# Minibinder variants against Colwellia DsrH

The target is the sulfur relay protein DsrH from Colwellia.

Target sequence: MSMLHLVRTSAFQTSDFEQCLDVIQVNDTIVLLDDGCYNLSHDLWQQALSKIALPALYIVEAHAQARAITIDKEKINTLSLDALMTLICATEKSVTWQ

Starting binder sequence: NLLNAEFDKLEEEIIEAAAEIAKEFKKLVKEGMKEIKFGSEEDRAAFYEIALDIHSQISKFGSDFLKLKKKLQ

Predicted complex (target, then binder):
């Protein structure tokens, strides 16, 4: 059973994302949202890329745009809010890091 | 040790319990997505942001326990 990780805080300010990466498994999914979008530019993002296949790595586009974050499509995929809620509703187990 | 085994068992139980609570909440969200006629894109986005915040509170229990487990190991 794969887990959906919703990361809402920045590794520049908290240990939440680091702790997420410590427990994440190969079949899990990561979604960056809110201040979690800053994690795309954090050194820890290389750890995420090494542990999780690119198709399972997402950032909420509206939240990144609100923060003036440039999205590198080679490092992450985008989600709309609608698609995020659909994914959440389709996923049995979720953990939010905030 | 025995404490670590007890924390691992409780971790699974907390995640399962949060998933069951989230399951009922998700049913309500799905019905709202289907039946609410939103007057604007801003209203629809606000509905999703509220639903996301509530779901985040439910699904935060698992990560809060994982943080505690790591501090005690």
């Amino acid at each position: 059973m794969s887990m959906l990780h919703l990361v809402r805080t920045s590794a520049f300010q908290t240990s939440d994302f680091e702790q997420c990466l410590d427990v994440i498994q190969v079949n899990d999914t990561i979604v960056l949202l809110d201040d979690g979008c800053y994690n795309l530019s954090h050194d820890l993002w290389q750890q995420a890329l090494s542990k999780i296949a690119l198709p399972a790595l997402y950032i909420v586009e509206a939240h990144a745009q609100a923060r003036a974050i440039t999205i590198d499509k080679e490092k992450i995929n985008t989600l709309s809010l609608d698609a995020l809620m659909t994914l959440i509703c389709a996923t049995e187990k979720s953990v939010t890091w905030q | 040790n025995l404490l670590n085994a007890e924390f691992d068992k409780l971790e699974e139980e907390i995640i399962e319990a949060a998933a069951e609570i989230a399951k009922e909440f998700k049913k309500l969200v799905k019905e709202g997505m289907k039946e609410i006629k939103f007057g604007s894109e801003e209203d629809r986005a606000a509905f999703y942001e509220i639903a996301l915040d509530i779901h985040s509170q439910i699904s935060k229990f698992g990560s809060d326990f994982l943080k505690l487990k790591k501090k005690l190991q």

All structures and binding outcomes here are computational estimates, and none has been measured.

## The target's helices and terminal strand

Introduced into this binder, A51L is a predicted setback for binding. On binder helix 2, A51 only grazes target M85, whereas leucine rests against it, and binder E49 gains packing with target H63. These added contacts do not explain the decline. The starting sequence remains the working design.

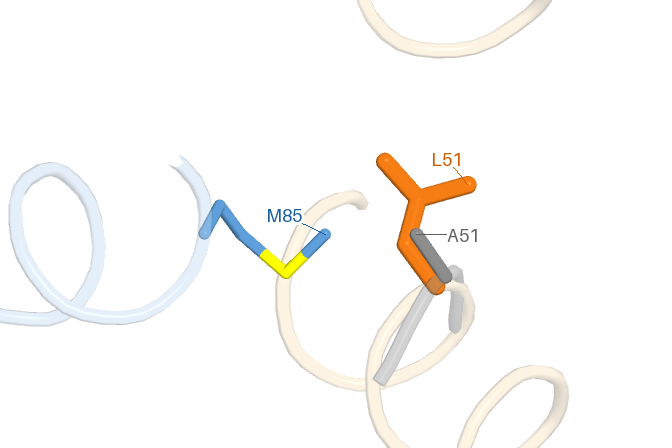
A51L beside target M85, with the old side chain in gray, the new one in orange and the target in blue. Dashes in these pictures mark polar contacts in a single prediction; the discussion ignores those that don't recur across predictions.

In silico, K26Q should leave affinity for the target about unchanged. On binder helix 1, K26 hydrogen-bonds to the backbone of target I88 and T91. Glutamine gives up those bonds but still lies against target I88 and C89, while other packing contacts come and go. The bonds may be dispensable, or new contacts along helix 1 may offset their loss. The swap is not kept.

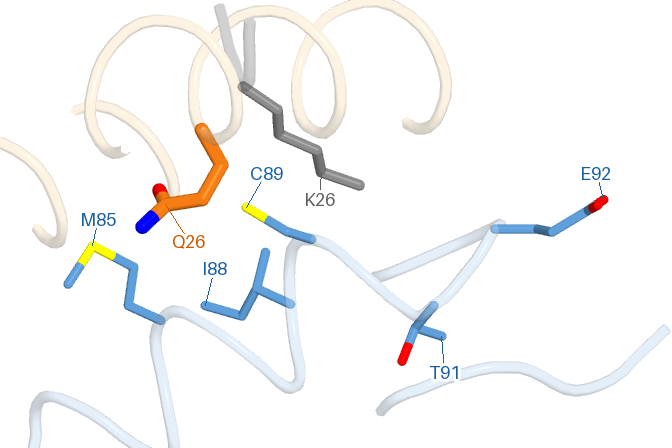
K26Q with target I88, C89 and T91.

S59T on this target is a probable improvement in predicted binding. Like serine, this helix 2 threonine sits against target S94 and V95 and hydrogen-bonds to target T96, including a backbone-to-backbone bond. The contacts are unchanged, so the gain may come from a snugger fit of the extra methyl group with the hydroxyl preserved. S59T enters the working design.

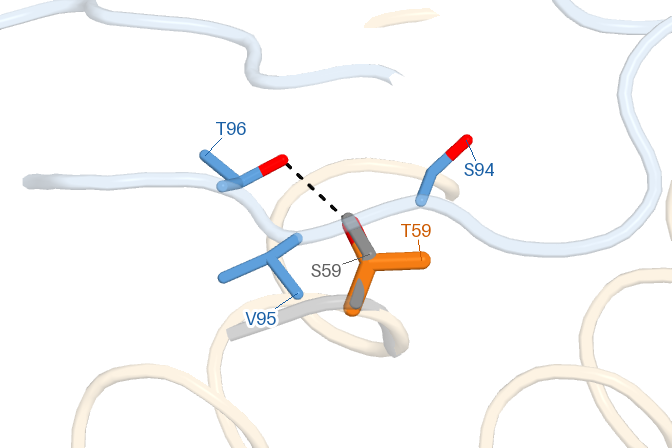
S59T with target S94, V95 and T96.

Once E49D and L66K are made, the binder is expected to grip the target more loosely than the working design does. The shorter aspartate loses the hydrogen bond to target H63 and the packing with target L81. Lysine keeps leucine's contacts with target V23 and W97 but brings a charge to that nonpolar patch. Either swap could be responsible, and both are dropped.

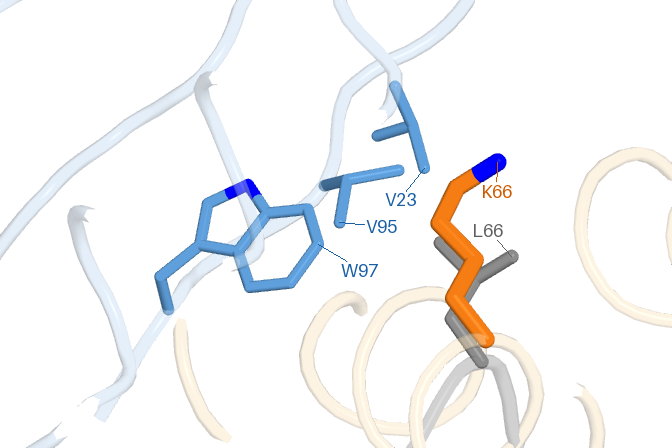
L66K with target V23, V95 and W97.

The binder with A45Y is predicted to bind about as avidly as the working design. On helix 2, tyrosine turns a marginal contact with target L81 into full packing, but covering more of that leucine seems to add little. Alanine stays.

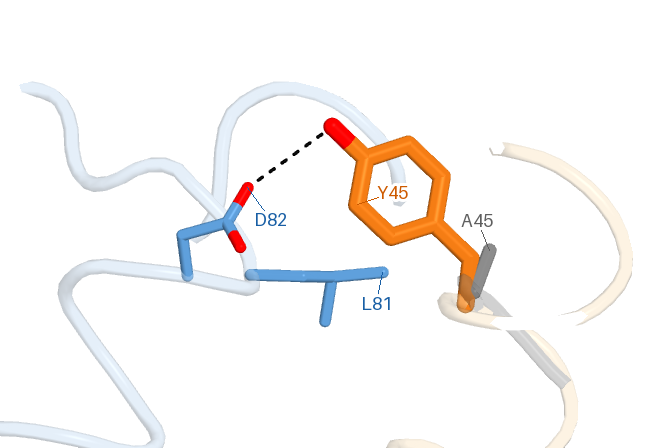
A45Y with target L81 and D82.

Introduced together, D53Q and S63L are a large setback for predicted binding. Glutamine loses the salt bridge that binder D53 makes with target R8, though it also removes a like charge near target D34. Leucine lies against target V95 and W97 but cannot reproduce the hydrogen bond from binder S63 to the backbone of target T96. Binder I15 also loses contact with target M3. The lost polar interactions are a plausible cause, but this candidate cannot apportion the damage. Neither swap is kept.

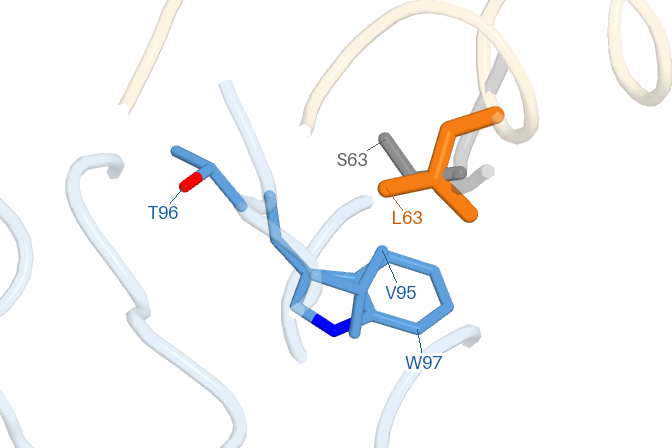
S63L with target V95, T96 and W97.

## Binder positions along the strand and away from the target

In silico, F61P should raise affinity for the target. Neither residue at this helix 2 position makes a lasting target contact. Further along, binder K67 gains packing with target W97 and loses its hydrogen bond to the backbone of target Q98. Proline tends to bend a helix and might reposition this end of it, but the contacts do not settle the reason. F61P joins the working design.

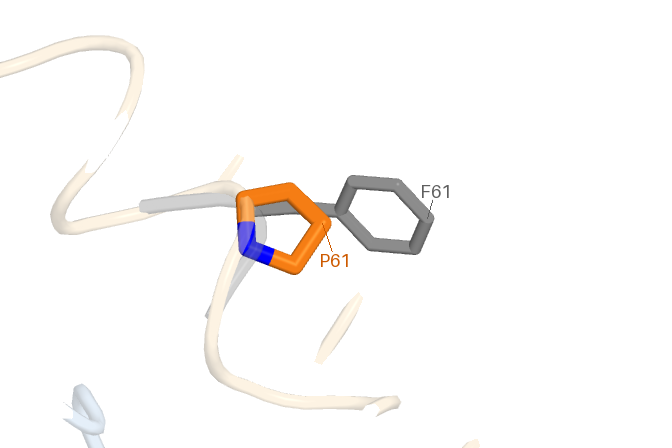
F61P, with no target residue near enough to be drawn.

F7L with G62V on this target is a probable gain in modelled binding. Binder position 7, on helix 1, has no persistent target contact before or after. On helix 2, valine supplies a nonpolar side chain against target V95, which glycine scarcely reaches, although some packing elsewhere is lost. The new contact is an appealing explanation, but neither swap is tested alone. Both are carried forward.

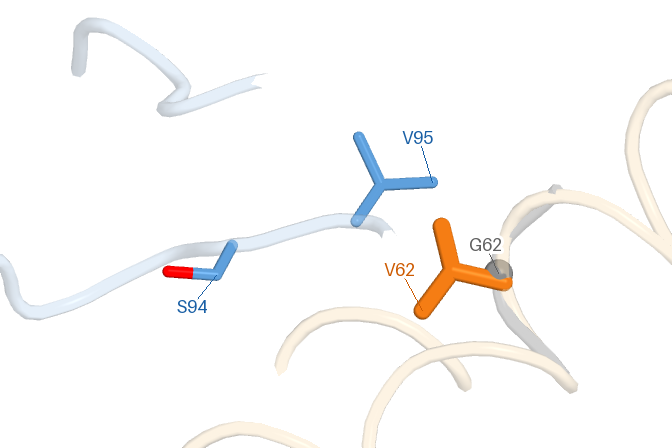
G62V with target S94 and V95.

Once H55F and V62I are made, the binder is expected to hold the target about as tightly as the working design does. Binder H55, on helix 2, contacts target I88, and phenylalanine also reaches target L6 and S94. Isoleucine stays against target V95, and binder T59 gains a hydrogen bond to the backbone of target T96. The broader contact brings no evident benefit, and the pair is set aside.

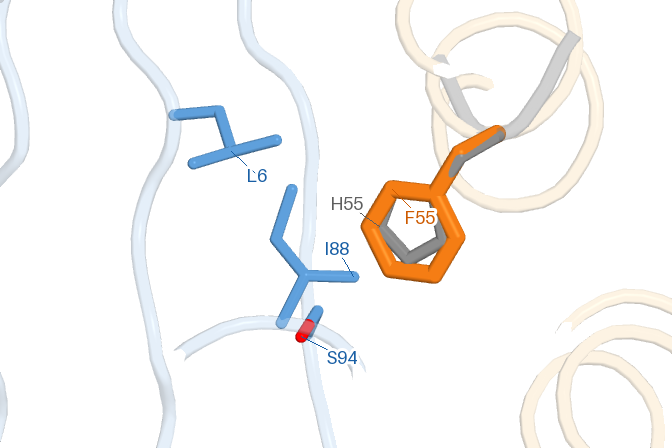
H55F with target L6, I88 and S94.

The binder with V62I alone is predicted to bind about as avidly as the working design. Contact with target V95 persists, the added bond from binder T59 reappears, and binder L52 meets target R8. Valine seems to be large enough already, and it stays. Comparison with the previous candidate suggests that H55F is also roughly neutral.

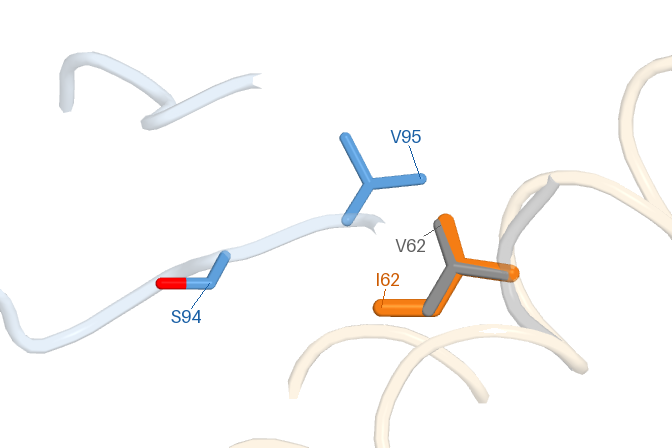
V62I with target S94 and V95.

Introduced as a pair, E6L and V62T are a neutral change for predicted binding. Binder position 6, on helix 1, makes no lasting target contact either way. Threonine has valine's branched shape and still meets target V95, which may be why its hydroxyl is tolerated. New packing elsewhere with target M85 and C89 brings no net gain, and neither swap is adopted.

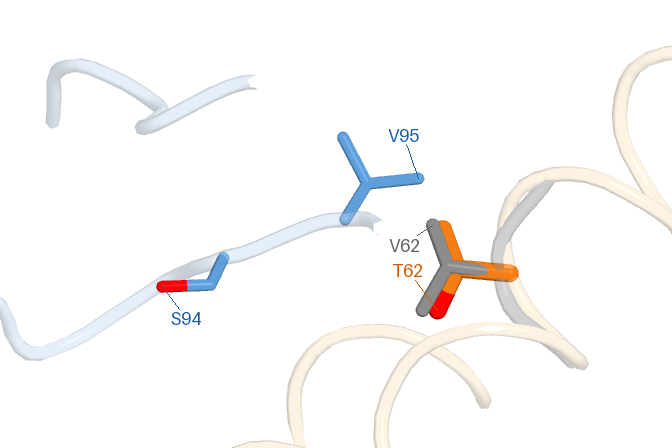
V62T with target S94 and V95.

In silico, I21A should make little difference to affinity. This helix 1 position does not engage the target with either side chain, which fits the outcome, and the only added contact is between binder A51 and target M85. The working design keeps isoleucine.

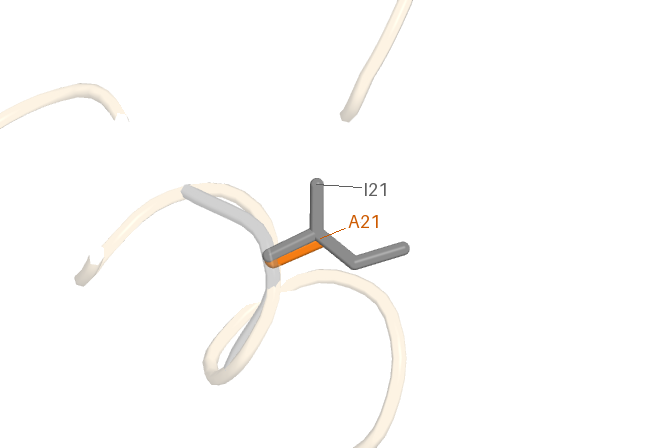
I21A, with no target residue close enough to appear.

## Contacts around the target's helices

A45L with K70I on this target is a probable wash in predicted binding. Leucine settles against target L81, as tyrosine does at the same position. Near the end of binder helix 2, isoleucine trades a salt bridge with target D22 for packing with target Q19 and V23. The nonpolar contacts may make up for the lost charge pair. Neither swap is kept.

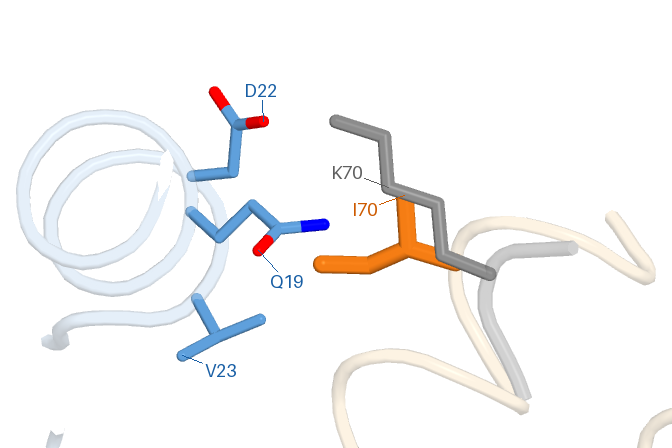
K70I with target Q19, D22 and V23.

Once A51M and K60L are made, the modelled grip is about as tight as the working design's. Methionine reaches target M85, and leucine, also on helix 2, takes over lysine's contact with target Q98. Binder V29 gains contact with target C89, and binder K67 regains its bond to the backbone of target Q98. As with A51L, more contact with target M85 yields no apparent advantage. The working design is unchanged.

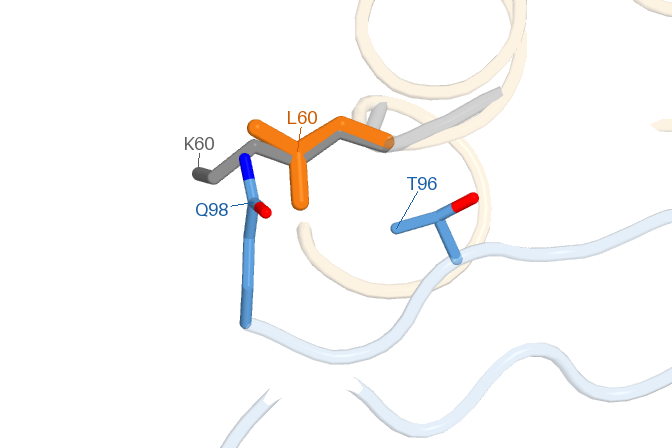
K60L with target T96 and Q98.

The binder with K26R and V62L is predicted to bind less avidly than the working design. Arginine keeps the contact with target C89 and the backbone bond to target T91, but loses both its bond and its packing with target I88. Leucine reaches target M3 as well as V95. Since K26Q sheds the backbone bonds without penalty, likelier causes are the lost I88 packing or a poorer fit of leucine, which branches further from the backbone than valine, isoleucine or threonine. The effects cannot be separated, and both swaps are dropped.

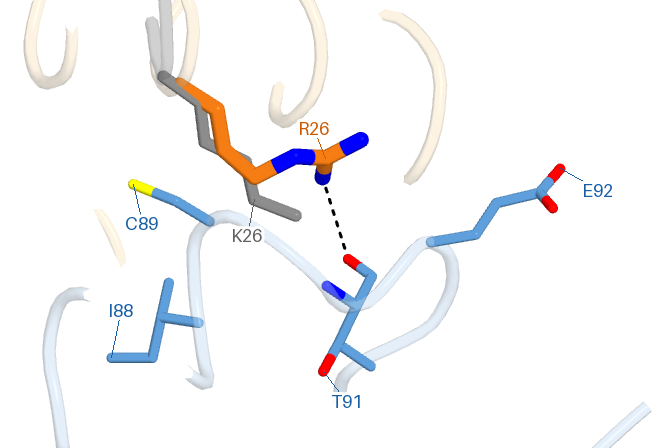
K26R with target I88, C89 and T91.

Introduced into this binder, Y48F is computed to be a neutral change for binding. The ring on helix 2 still lies across target L81, D82 and M85, and only the hydrogen bond to D82 disappears. The hydroxyl therefore seems to contribute little. The working design retains tyrosine.

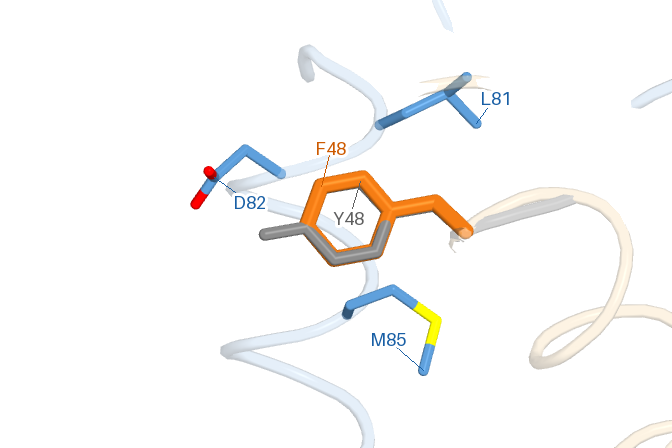
Y48F with target L81, D82 and M85.

## Around target T96 and R8

In silico, A19Y with S63G should lower affinity for the target. On helix 1, alanine brushes target E92 and K93, and the much larger tyrosine only brushes E92. Glycine loses serine's hydrogen bond to the backbone of target T96 and most of its contact with target W97, and it may also loosen the helix. Both candidates that replace binder S63 fare worse, which hints that the serine matters, but each carries a second swap. This pair is not kept.

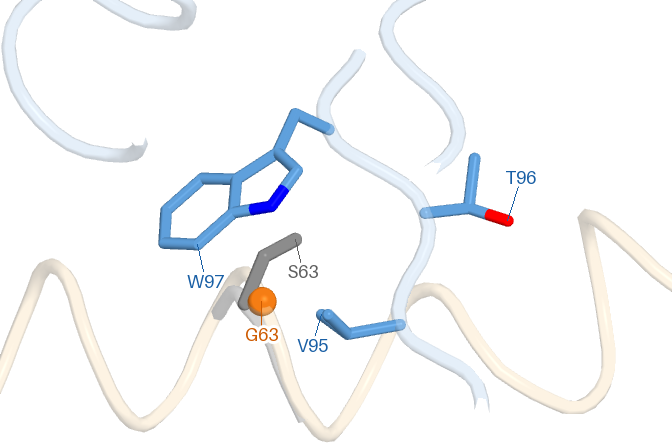
S63G with target V95, T96 and W97.

S56Q on this target is a probable impairment of predicted binding. In the middle of helix 2, glutamine still hydrogen-bonds to target R8 and contacts target T96, but the salt bridge between binder D53 and R8 is lost. The longer side chain may crowd that pairing, a cost apparently not repaid by the restored bond from binder K67 to the backbone of target Q98. Serine stays.

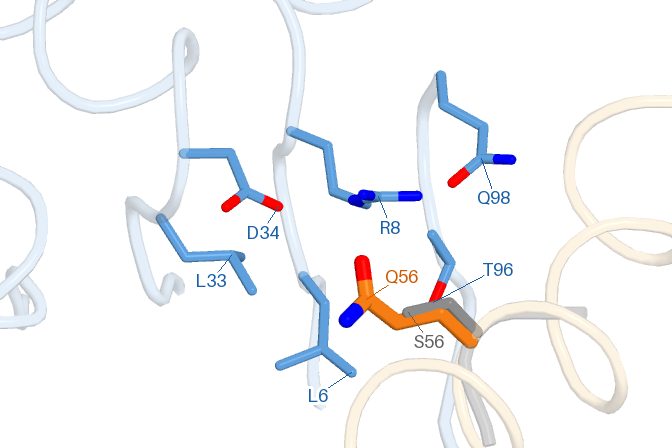
S56Q with target R8, T96 and their neighbors L6, L33, D34 and Q98.

Once T59L is made, the binder is expected to grip the target more loosely than the working design does. Leucine still meets target S94 and V95, but all hydrogen bonding from this position to target T96 is gone, including the link between backbones. Together with S59T, this suggests that the site suits a compact side chain with a hydroxyl, which lets the two chains approach closely. Threonine stays.

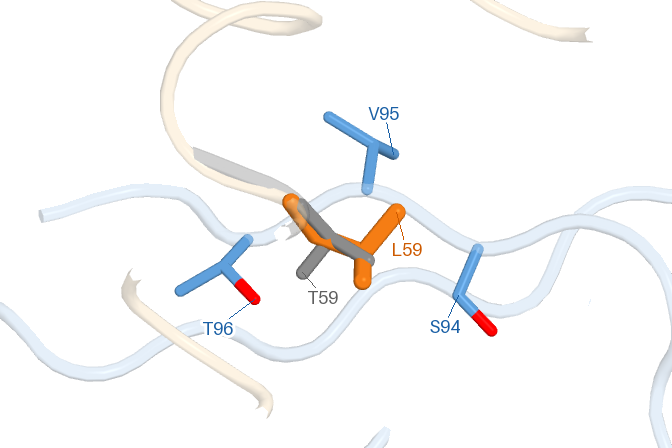
T59L with target S94, V95 and T96.

## The whole interface

The best design of the series carries F7L, S59T, F61P and G62V. It is predicted to bind far better than the starting binder, and its interface is modelled with confidence.

Final binder sequence: NLLNAELDKLEEEIIEAAAEIAKEFKKLVKEGMKEIKFGSEEDRAAFYEIALDIHSQITKPVSDFLKLKKKLQ

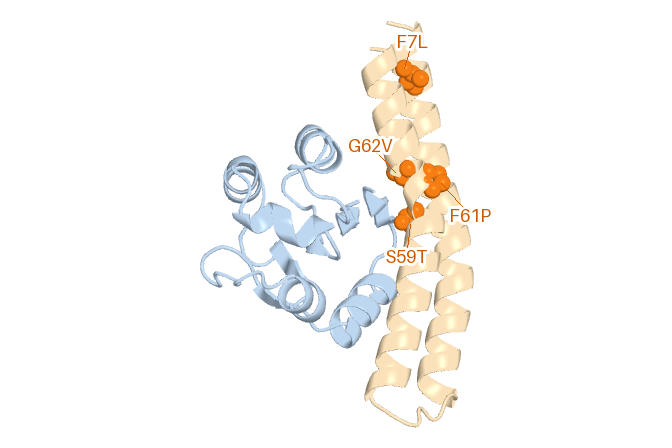
The final complex, with the target in pale blue, the binder in pale orange and the side chains that differ from the start as orange spheres.

The predictions favor a binder whose helix 2 fits closely along the target strand from S94 to W97 and engages target R8. On the binder, that means threonine at 59, a small serine at 56 and, on less direct evidence, serine at 63 and aspartate at 53. Valine at binder position 62 covers target V95, and isoleucine or threonine appears to serve about as well. Proline at 61 is favored for reasons that remain unclear, while the contribution of binder L7 cannot be separated from that of V62.

Around this center, the modelled interface uses an aromatic ring at binder position 48 against target L81 and M85, with or without a hydroxyl. It also retains binder E49 at target H63, binder L66 at target W97 and binder K26 at target I88, where glutamine does about as well. Binder E12, I15, K30, L52 and K67 make contacts too, but are never varied.

The predictions argue against bulkier side chains such as glutamine at binder position 56 or leucine at 59, and against leucine at 51. Paired swaps also cast doubt on removing the charge at 53, replacing S63, shortening E49, placing a charge at 66, and combining arginine at 26 with leucine at 62. Extra nonpolar contact at 45, 51 or 55 brings no predicted gain, so preserving the hydrogen bonds to target T96 and the salt bridge to target R8 appears to matter more than covering additional surface.